The target is the large ribosomal subunit protein uL29 from Mycoplasma.

Target sequence: MIKDLRGYETQEVKNMIIKLKAKLLENRFKLVQGELTNTAIFKETRRTIAQLLTILRERNEKLTAKDWQHYKEISDKKE

Starting antibody Fv, with heavy (H:) and light (L:) chains each numbered sequentially: VH: EVQLQQPGPVLVKPGASVRMSCKASGYTFTSHWMNWVKQSHGKSLEWIGIILTRVGYTKYNQKFKGKATLTVDTSSSTAYMELNSLTSEDSAVYYCTRALKGYYPSHAMDYWGQGTSVTVSS VL: DVVLTQTPLSLPVNIGDQASISCKSTKSISGGSPYYSLDWYLQKPGQSPQLLIYLISNRYSGVPDRFSGSGSGTDFTLKISRVEAEDLGVYYCFQVGSPKTFGSGTKLEIK

A model of the two together, with the target as the first chain:
Amino acid sequence: MIKDLRGYETQEVKNMIIKLKAKLLENRFKLVQGELTNTAIFKETRRTIAQLLTILRERNEKLTAKDWQHYKEISDKKE
Amino acid sequence: EVQLQQPGPVLVKPGASVRMSCKASGYTFTSHWMNWVKQSHGKSLEWIGIILTRVGYTKYNQKFKGKATLTVDTSSSTAYMELNSLTSEDSAVYYCTRALKGYYPSHAMDYWGQGTSVTVSS
Amino acid sequence: DVVLTQTPLSLPVNIGDQASISCKSTKSISGGSPYYSLDWYLQKPGQSPQLLIYLISNRYSGVPDRFSGSGSGTDFTLKISRVEAEDLGVYYCFQVGSPKTFGSGTKLEIK
């Protein structure tokens, strides 16, 4: 399972973590609104984030404020 | 044993959207990423994007950002691709294809659906 | 984007001949990077593509040993030691970069 994620560049690993964290937040809002009952998606997403963080640690990398800024720049693009 | 079942040919009008399915069987759907590939008129192959089926994370070829949307329904072991704002350039065969597990798992594509032919005609 | 150029575009052969297909990339595929690899696919007439070779030289399960892949850097080769009728179709190389790209294709056909 974690081997599936090791084939990605460090920047992509960072982008995945950020996008998955945003997805967790979105799904929590959906749950409060009664639109989501699938609690398995929360567990799977948190587990995937943990695996990606392990990969960063192995590469001696950390998720920084610049990484969040970069993600916001690419995600705010209109099209 | 492993099968990726895709719907048959579809005819659509310019400007419309189409959503096509890819029903997986014979393996654990959430253990493999799913790719989508376009083949224009029996010619070149183009990689559209990939989805991590267990969580819905997507990565797209820049050429297809805004054109294609990949989703999954894990309860039915089905991957989906939606194409919007169709033009004649979108007329093609579209394949779903499973990523090889375990060794560079999003790299090689070991099982392919039979393809869905999309024809955009006025 | 990494462009994969295959030669020849059409390769006419007799059954039993050896065939050799070249795939050249605009960017080196190797150098210890886990993000780049090269695969080979065959699309027989009227069928979906099928995986032959992954990671340059590994035959996929069920692929006959008459198929072999080799190469490094920018130059890659698929060889078929003795062509059979079932080998006819279009061969594509495929690289795993960002974005992933296919080669232009090589049609293997009977003379």

All structures and changes in binding described here are computed predictions, and none has been confirmed by measurement.

## Mutant 1: H:G102D/H:H107Q

Relative to the starting design, H:G102D/H:H107Q is predicted to give a better binder. Both edits lie in CDR-H3. H:His107 only grazes target Gly7, whereas the amide of H:Gln107 hydrogen-bonds to the Gly7 backbone and to target Tyr8, against which it also packs. H:Asp102 brushes target Met1 and Lys3, where a negative charge plausibly suits the lysine. Either edit could account for the gain, which comes although H:Arg54 loses its hydrogen bonds to target Thr48 and Gln51. This mutant becomes the running best.

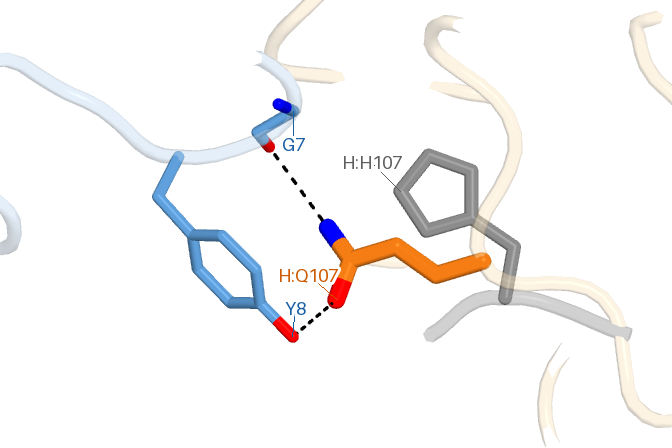
H:H107Q beside target Gly7 and Tyr8, with the old side chain in gray, the new one in orange and target residues in blue. The close-ups each come from a single predicted structure, whose polar contacts are dashed; the text follows the consensus of the predictions, so the two can differ.

## Mutant 2: L:P34V/L:Y35F

For L:P34V/L:Y35F, the predicted consequence for complex formation is a large loss. In CDR-L1 of the running best, L:Pro34 skims target Gly7, while L:Tyr35 lies against target Gly7, Tyr8, Glu9 and Arg59 and hydrogen-bonds to that arginine. The mutant cannot be placed reliably, so its contacts are unknown. Phenylalanine lacks the hydrogen-bonding hydroxyl, and replacing proline may loosen the loop.

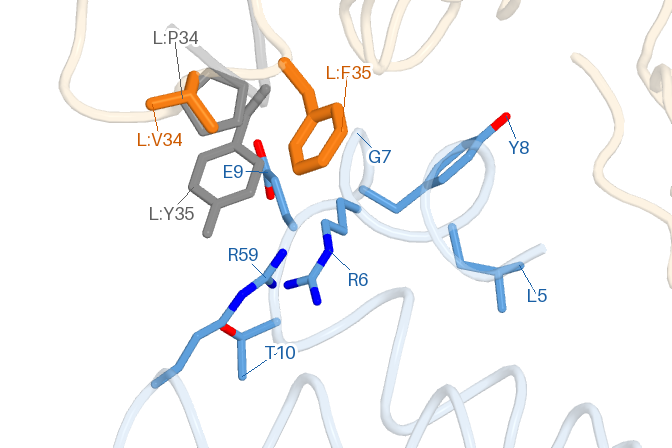
L:P34V/L:Y35F laid onto the earlier pose, near target Gly7, Tyr8, Glu9 and Arg59.

## Mutant 3: H:Q107H/L:K100Y

Computed against the running best, H:Q107H/L:K100Y comes out positive for binding. The restored H:His107 keeps the packing and hydrogen bond with target Tyr8 but gives up the bond to the Gly7 backbone. In CDR-L3, L:Lys100 has no stable contact, while L:Tyr100 just reaches target Tyr8 and may help enclose its ring. Elsewhere, H:Val55 gains packing on target Thr48, and H:Lys59 loses packing on target Glu12. Both edits are carried forward, so glutamine at H:107 is evidently dispensable.

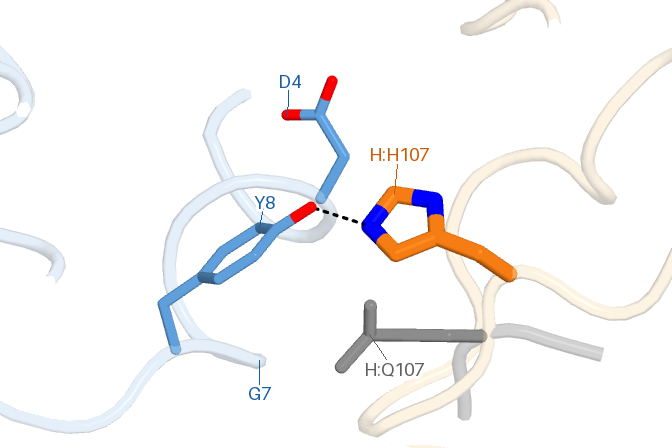
H:Q107H with target Asp4, Gly7 and Tyr8.

## Mutant 4: H:Y57G/L:Y36F

When H:Y57G/L:Y36F is introduced into the running best, predicted binding is greatly weakened. H:Tyr57 in CDR-H2 rests on Met16 and Lys19 of a target helix and hydrogen-bonds to its Glu12, while L:Tyr36 hydrogen-bonds to target Glu9. No trustworthy complex emerges for the mutant. Glycine removes a whole side chain and phenylalanine removes a hydroxyl, and either loss could be costly.

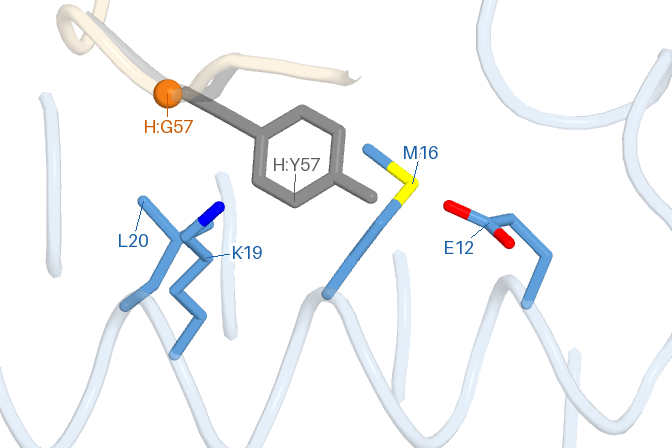
H:Y57G laid onto the earlier pose, with target Glu12, Met16, Lys19 and Leu20.

## Mutant 5: H:L52Y/H:Y104Q

Relative to the running best, H:L52Y/H:Y104Q is predicted to make a far poorer binder. H:Leu52 in CDR-H2 lightly contacts target Asp4, Leu5, Met16 and Thr48, and H:Tyr104 in CDR-H3 covers target Arg6 and Gly7. The mutant's placement is uncertain, but tyrosine may be too bulky for the leucine's space, and glutamine offers the target loop no broad ring.

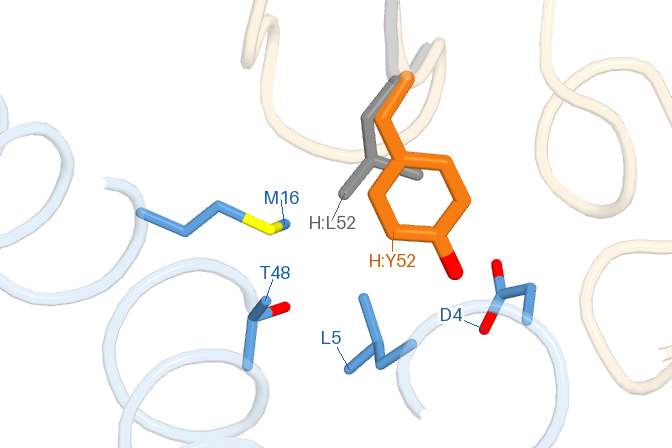
H:L52Y laid onto the earlier pose, among target Asp4, Leu5, Met16 and Thr48.

## Mutant 6: H:Y103K/L:S37T

The modelled effect of H:Y103K/L:S37T on complex formation is a loss. Neither original residue holds a steady contact. H:Lys103 now grazes target Lys3, bringing like charges together, which may explain the result. L:Thr37 stays off the target, although neighbouring L:Tyr36 gains packing on target Glu9.

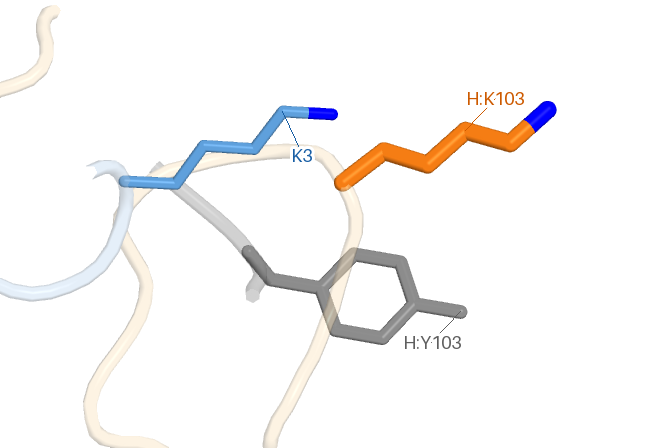
H:Y103K near target Lys3, with the old binder laid onto the new pose.

## Mutant 7: H:D102G/H:Y104D

Compared with the running best, H:D102G/H:Y104D is computed to be negative for binding. H:Asp104 only skims target Gly7, where the tyrosine lies against both Arg6 and Gly7. H:Gly102 stays near target Lys3 but has no charge to offer it. New packing of H:Pro105 on target Gly7 apparently does not make up the difference.

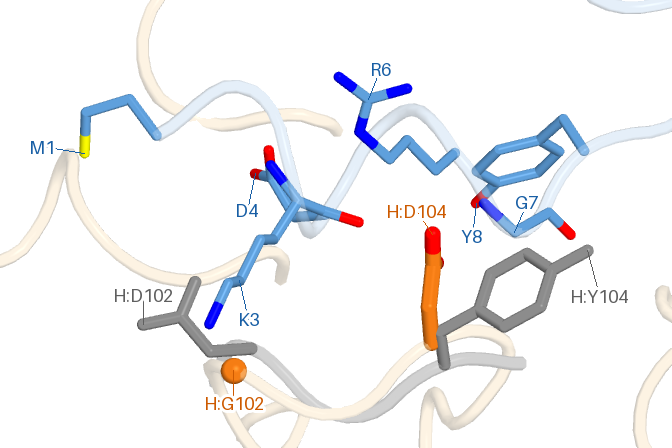
H:D102G/H:Y104D with target Met1, Lys3, Arg6 and Gly7.

## Mutant 8: H:K59R/H:Y104W

With H:K59R/H:Y104W in the running best, binding is expected to be much weaker. H:Arg59 in CDR-H2 keeps the lysine's salt bridge to target Glu12 and adds packing on target Tyr8. H:Trp104 covers target Arg6 and Gly7 as the tyrosine does. The contacts do not explain the loss, a reminder that conservative edits can still be costly.

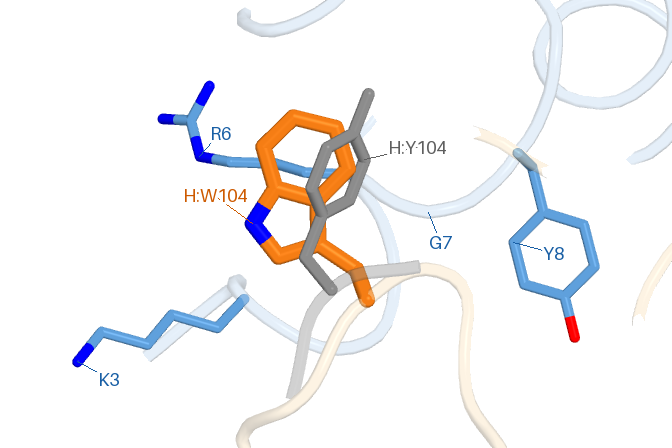
H:Y104W with target Lys3, Arg6, Gly7 and Tyr8.

## Mutant 9: H:Y57N/L:Y35P

Relative to the running best, H:Y57N/L:Y35P gives a much poorer predicted binder. It removes the ring of H:Tyr57 from target Met16 and Lys19, and that of L:Tyr35 from target Gly7, Tyr8 and Glu9. There is no dependable model of the new contacts, but asparagine and proline probably cannot cover the same surfaces.

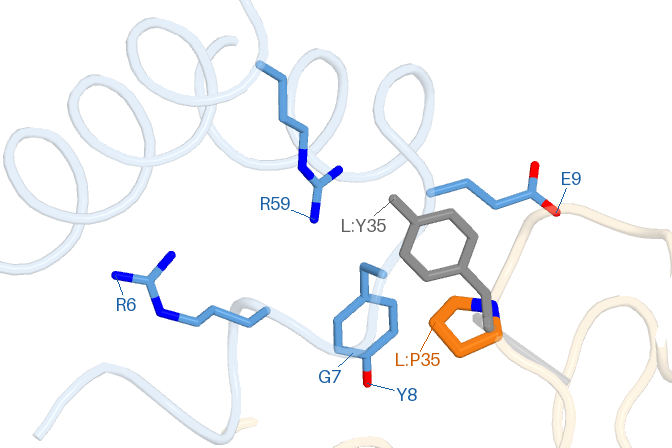
L:Y35P laid onto the earlier pose, near target Gly7, Tyr8, Glu9 and Arg59.

## Mutant 10: H:D102G/L:S33N

For H:D102G/L:S33N, the computed consequence is a loss of binding. H:Gly102 brushes target Asp4 instead of Met1 and Lys3, and L:33 has no stable contact before or after. H:Lys101 gains packing on target Met1, but H:Arg54 loses its packing and salt bridge with target Glu44. Together with mutant 7, this suggests that H:Asp102 is useful, though neither mutant isolates it.

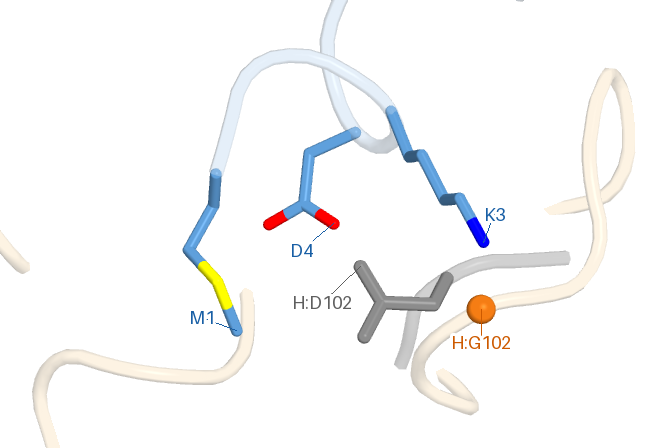
H:D102G with target Met1, Lys3 and Asp4.

## Mutant 11: H:A99R/L:S37T

Computed against the running best, H:A99R/L:S37T is positive for binding. H:Ala99 in CDR-H3 makes no steady contact, whereas the long H:Arg99 hydrogen-bonds to the backbone of target Asp4 and to target Tyr8. H:His107 switches its hydrogen bond from Tyr8 to the target Gly7 backbone. H:Lys59 and H:Pro105 gain packing on target Glu12 and Arg6 respectively, while H:Val55 loses it on target Thr48.

The arginine is the likelier cause, since L:Thr37 stays off the target and also appears in the weaker mutant 6, but it is not tested alone. Both edits join the running best.

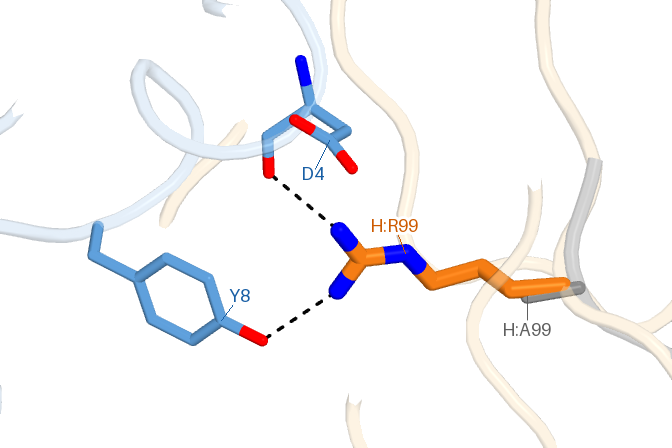
H:A99R with target Asp4 and Tyr8.

## Mutant 12: H:V55N/H:T58R

When H:V55N/H:T58R is introduced, predicted binding falls sharply. In CDR-H2, H:Val55 nestles against the target's helical residues Leu20, Glu44 and Thr45, and H:Thr58 hydrogen-bonds to target Lys19 through both backbone and side chain. The mutant has no convincing bound arrangement. Plausibly, polar asparagine suits the leucine poorly, and arginine repels the lysine.

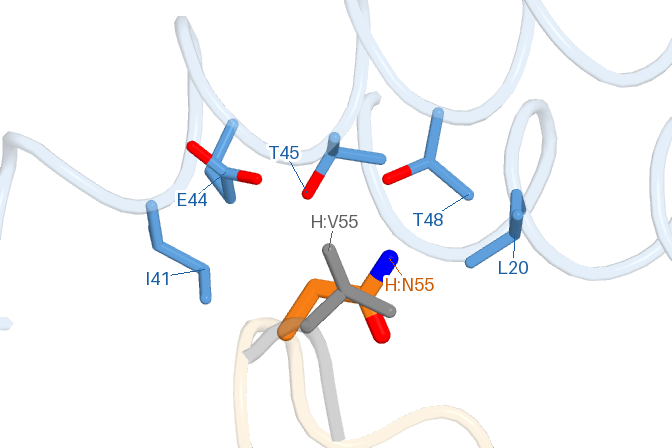
H:V55N laid onto the earlier pose, among target Leu20, Ile41, Glu44, Thr45 and Thr48.

## Mutant 13: L:P34T/L:Y100G

Relative to the running best, L:P34T/L:Y100G is modelled as a poorer binder. The light contacts of L:Pro34 with target Gly7 and of L:Tyr100 with target Tyr8 both disappear, as does the packing of framework residue H:Lys65 on target Lys78. These marginal contacts may matter, or the replacements may leave the loops too flexible.

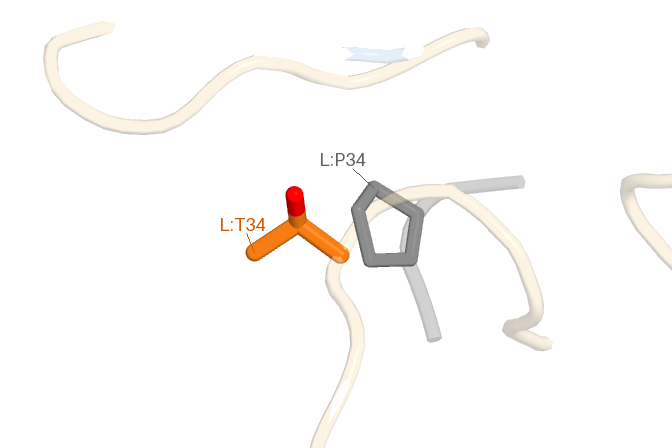
L:P34T, with no target residue close enough to be drawn.

## Mutant 14: H:T30E/H:S31T

The predicted effect of H:T30E/H:S31T on complex formation is a large loss. In CDR-H1, H:Glu30 loses the threonine's faint contact with target Met1, while H:Thr31 grazes target Asp4 as the serine does. H:Tyr104 replaces H:Pro105 against target Arg6, and H:Lys65 no longer packs against target Lys78. These small shifts do not account for so large a drop.

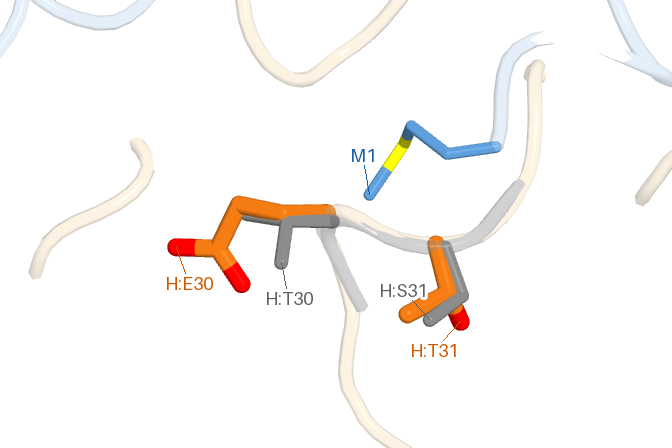
H:T30E/H:S31T with target Met1.

## Mutant 15: H:R99M/H:K101T

Against the running best, H:R99M/H:K101T is computed to be strongly negative for binding. Methionine is long but cannot donate the hydrogen bonds that H:Arg99 makes to target Asp4 and Tyr8. H:Lys101 has no stable contact to lose, which points to the arginine as the important residue. That remains an inference, as the edits come together and the mutant cannot be positioned with confidence.

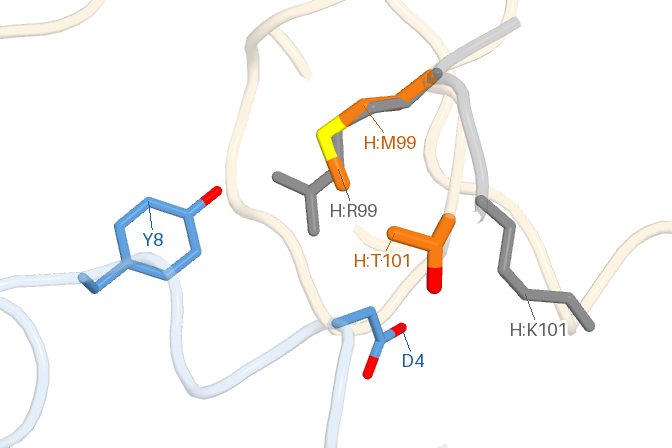
H:R99M/H:K101T laid onto the earlier pose, with target Asp4 and Tyr8.

## Mutant 16: L:P34M/L:Y36P

When L:P34M/L:Y36P enters the running best, predicted binding is weakened. Where L:Pro34 only skims target Gly7, L:Met34 forms a backbone hydrogen bond with it and packs against target Gly7, Tyr8, Glu9 and Arg59. L:Gly32 also gains a backbone bond to Glu9. However, L:Pro36 loses the tyrosine's hydrogen bond and packing with Glu9, L:Tyr35 stops packing on Gly7 and Tyr8, and H:His107 loses its bond to Gly7. CDR-L1 seems to rearrange, with new contacts displacing more useful ones.

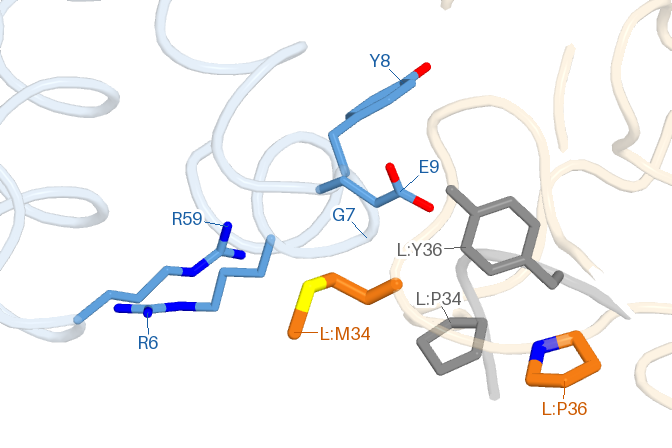
L:P34M/L:Y36P near target Gly7, Tyr8, Glu9 and Arg59, with the old binder laid onto the new pose.

## Mutant 17: H:K59I/L:Y100K

Relative to the running best, H:K59I/L:Y100K is predicted to make a far poorer binder. Isoleucine cannot form the salt bridge that H:Lys59 makes with target Glu12, and L:Lys100 removes the ring beside target Tyr8. With no reliable structure for the mutant, either change may be responsible.

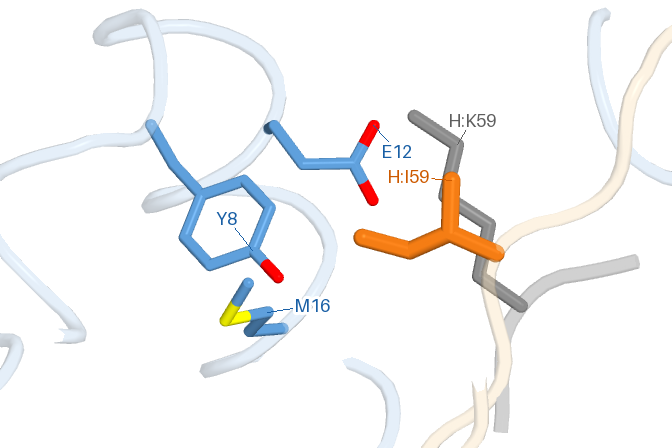
H:K59I with target Tyr8, Glu12 and Met16.

## The final design

The overall best is mutant 11, which differs from the start by H:A99R/H:G102D/L:S37T/L:K100Y. It is predicted to bind far better than the starting design, and its interface is modelled with moderate confidence.

Final sequence: VH: EVQLQQPGPVLVKPGASVRMSCKASGYTFTSHWMNWVKQSHGKSLEWIGIILTRVGYTKYNQKFKGKATLTVDTSSSTAYMELNSLTSEDSAVYYCTRRLKDYYPSHAMDYWGQGTSVTVSS VL: DVVLTQTPLSLPVNIGDQASISCKSTKSISGGSPYYTLDWYLQKPGQSPQLLIYLISNRYSGVPDRFSGSGSGTDFTLKISRVEAEDLGVYYCFQVGSPYTFGSGTKLEIK

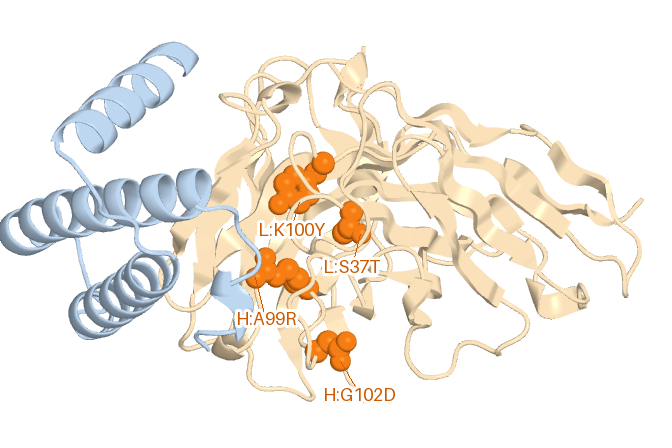
The whole final complex, with the target in pale blue, the binder in pale orange and side chains that differ from the start as orange spheres.

## What the target wants

Along the target's N-terminal stretch, the predictions favor rings combined with hydrogen-bond donors. H:Trp33 and H:His107 pack on target Tyr8, while H:Arg99 bonds to that tyrosine and the Asp4 backbone. H:Pro105 covers target Arg6 and Gly7. L:Tyr35 spans target Gly7 to Glu9 and bonds to target Arg59, and L:Tyr36 bonds to Glu9. At the edges, the better designs carry an acidic H:Asp102 near target Lys3 and an aromatic L:Tyr100 near Tyr8.

On the helical surface, they favor nonpolar packing flanked by complementary charges. H:Val55 meets target Leu20, H:Tyr57 meets target Met16, and the small, polar H:Thr58 bonds to target Lys19. H:Lys59 pairs with target Glu12, and H:Arg54 with target Asp4 and Glu44.

Because every edit is tested in a pair, advice on single positions is tentative. The predictions argue against removing the interface tyrosines or the charges at H:59 and H:99, placing positive side chains beside target Lys3 or Lys19, and adding or removing prolines in CDR-L1. They also favor leaving H:Thr30 and H:Ser31 alone and avoiding extra bulk at H:52, H:59 and H:104.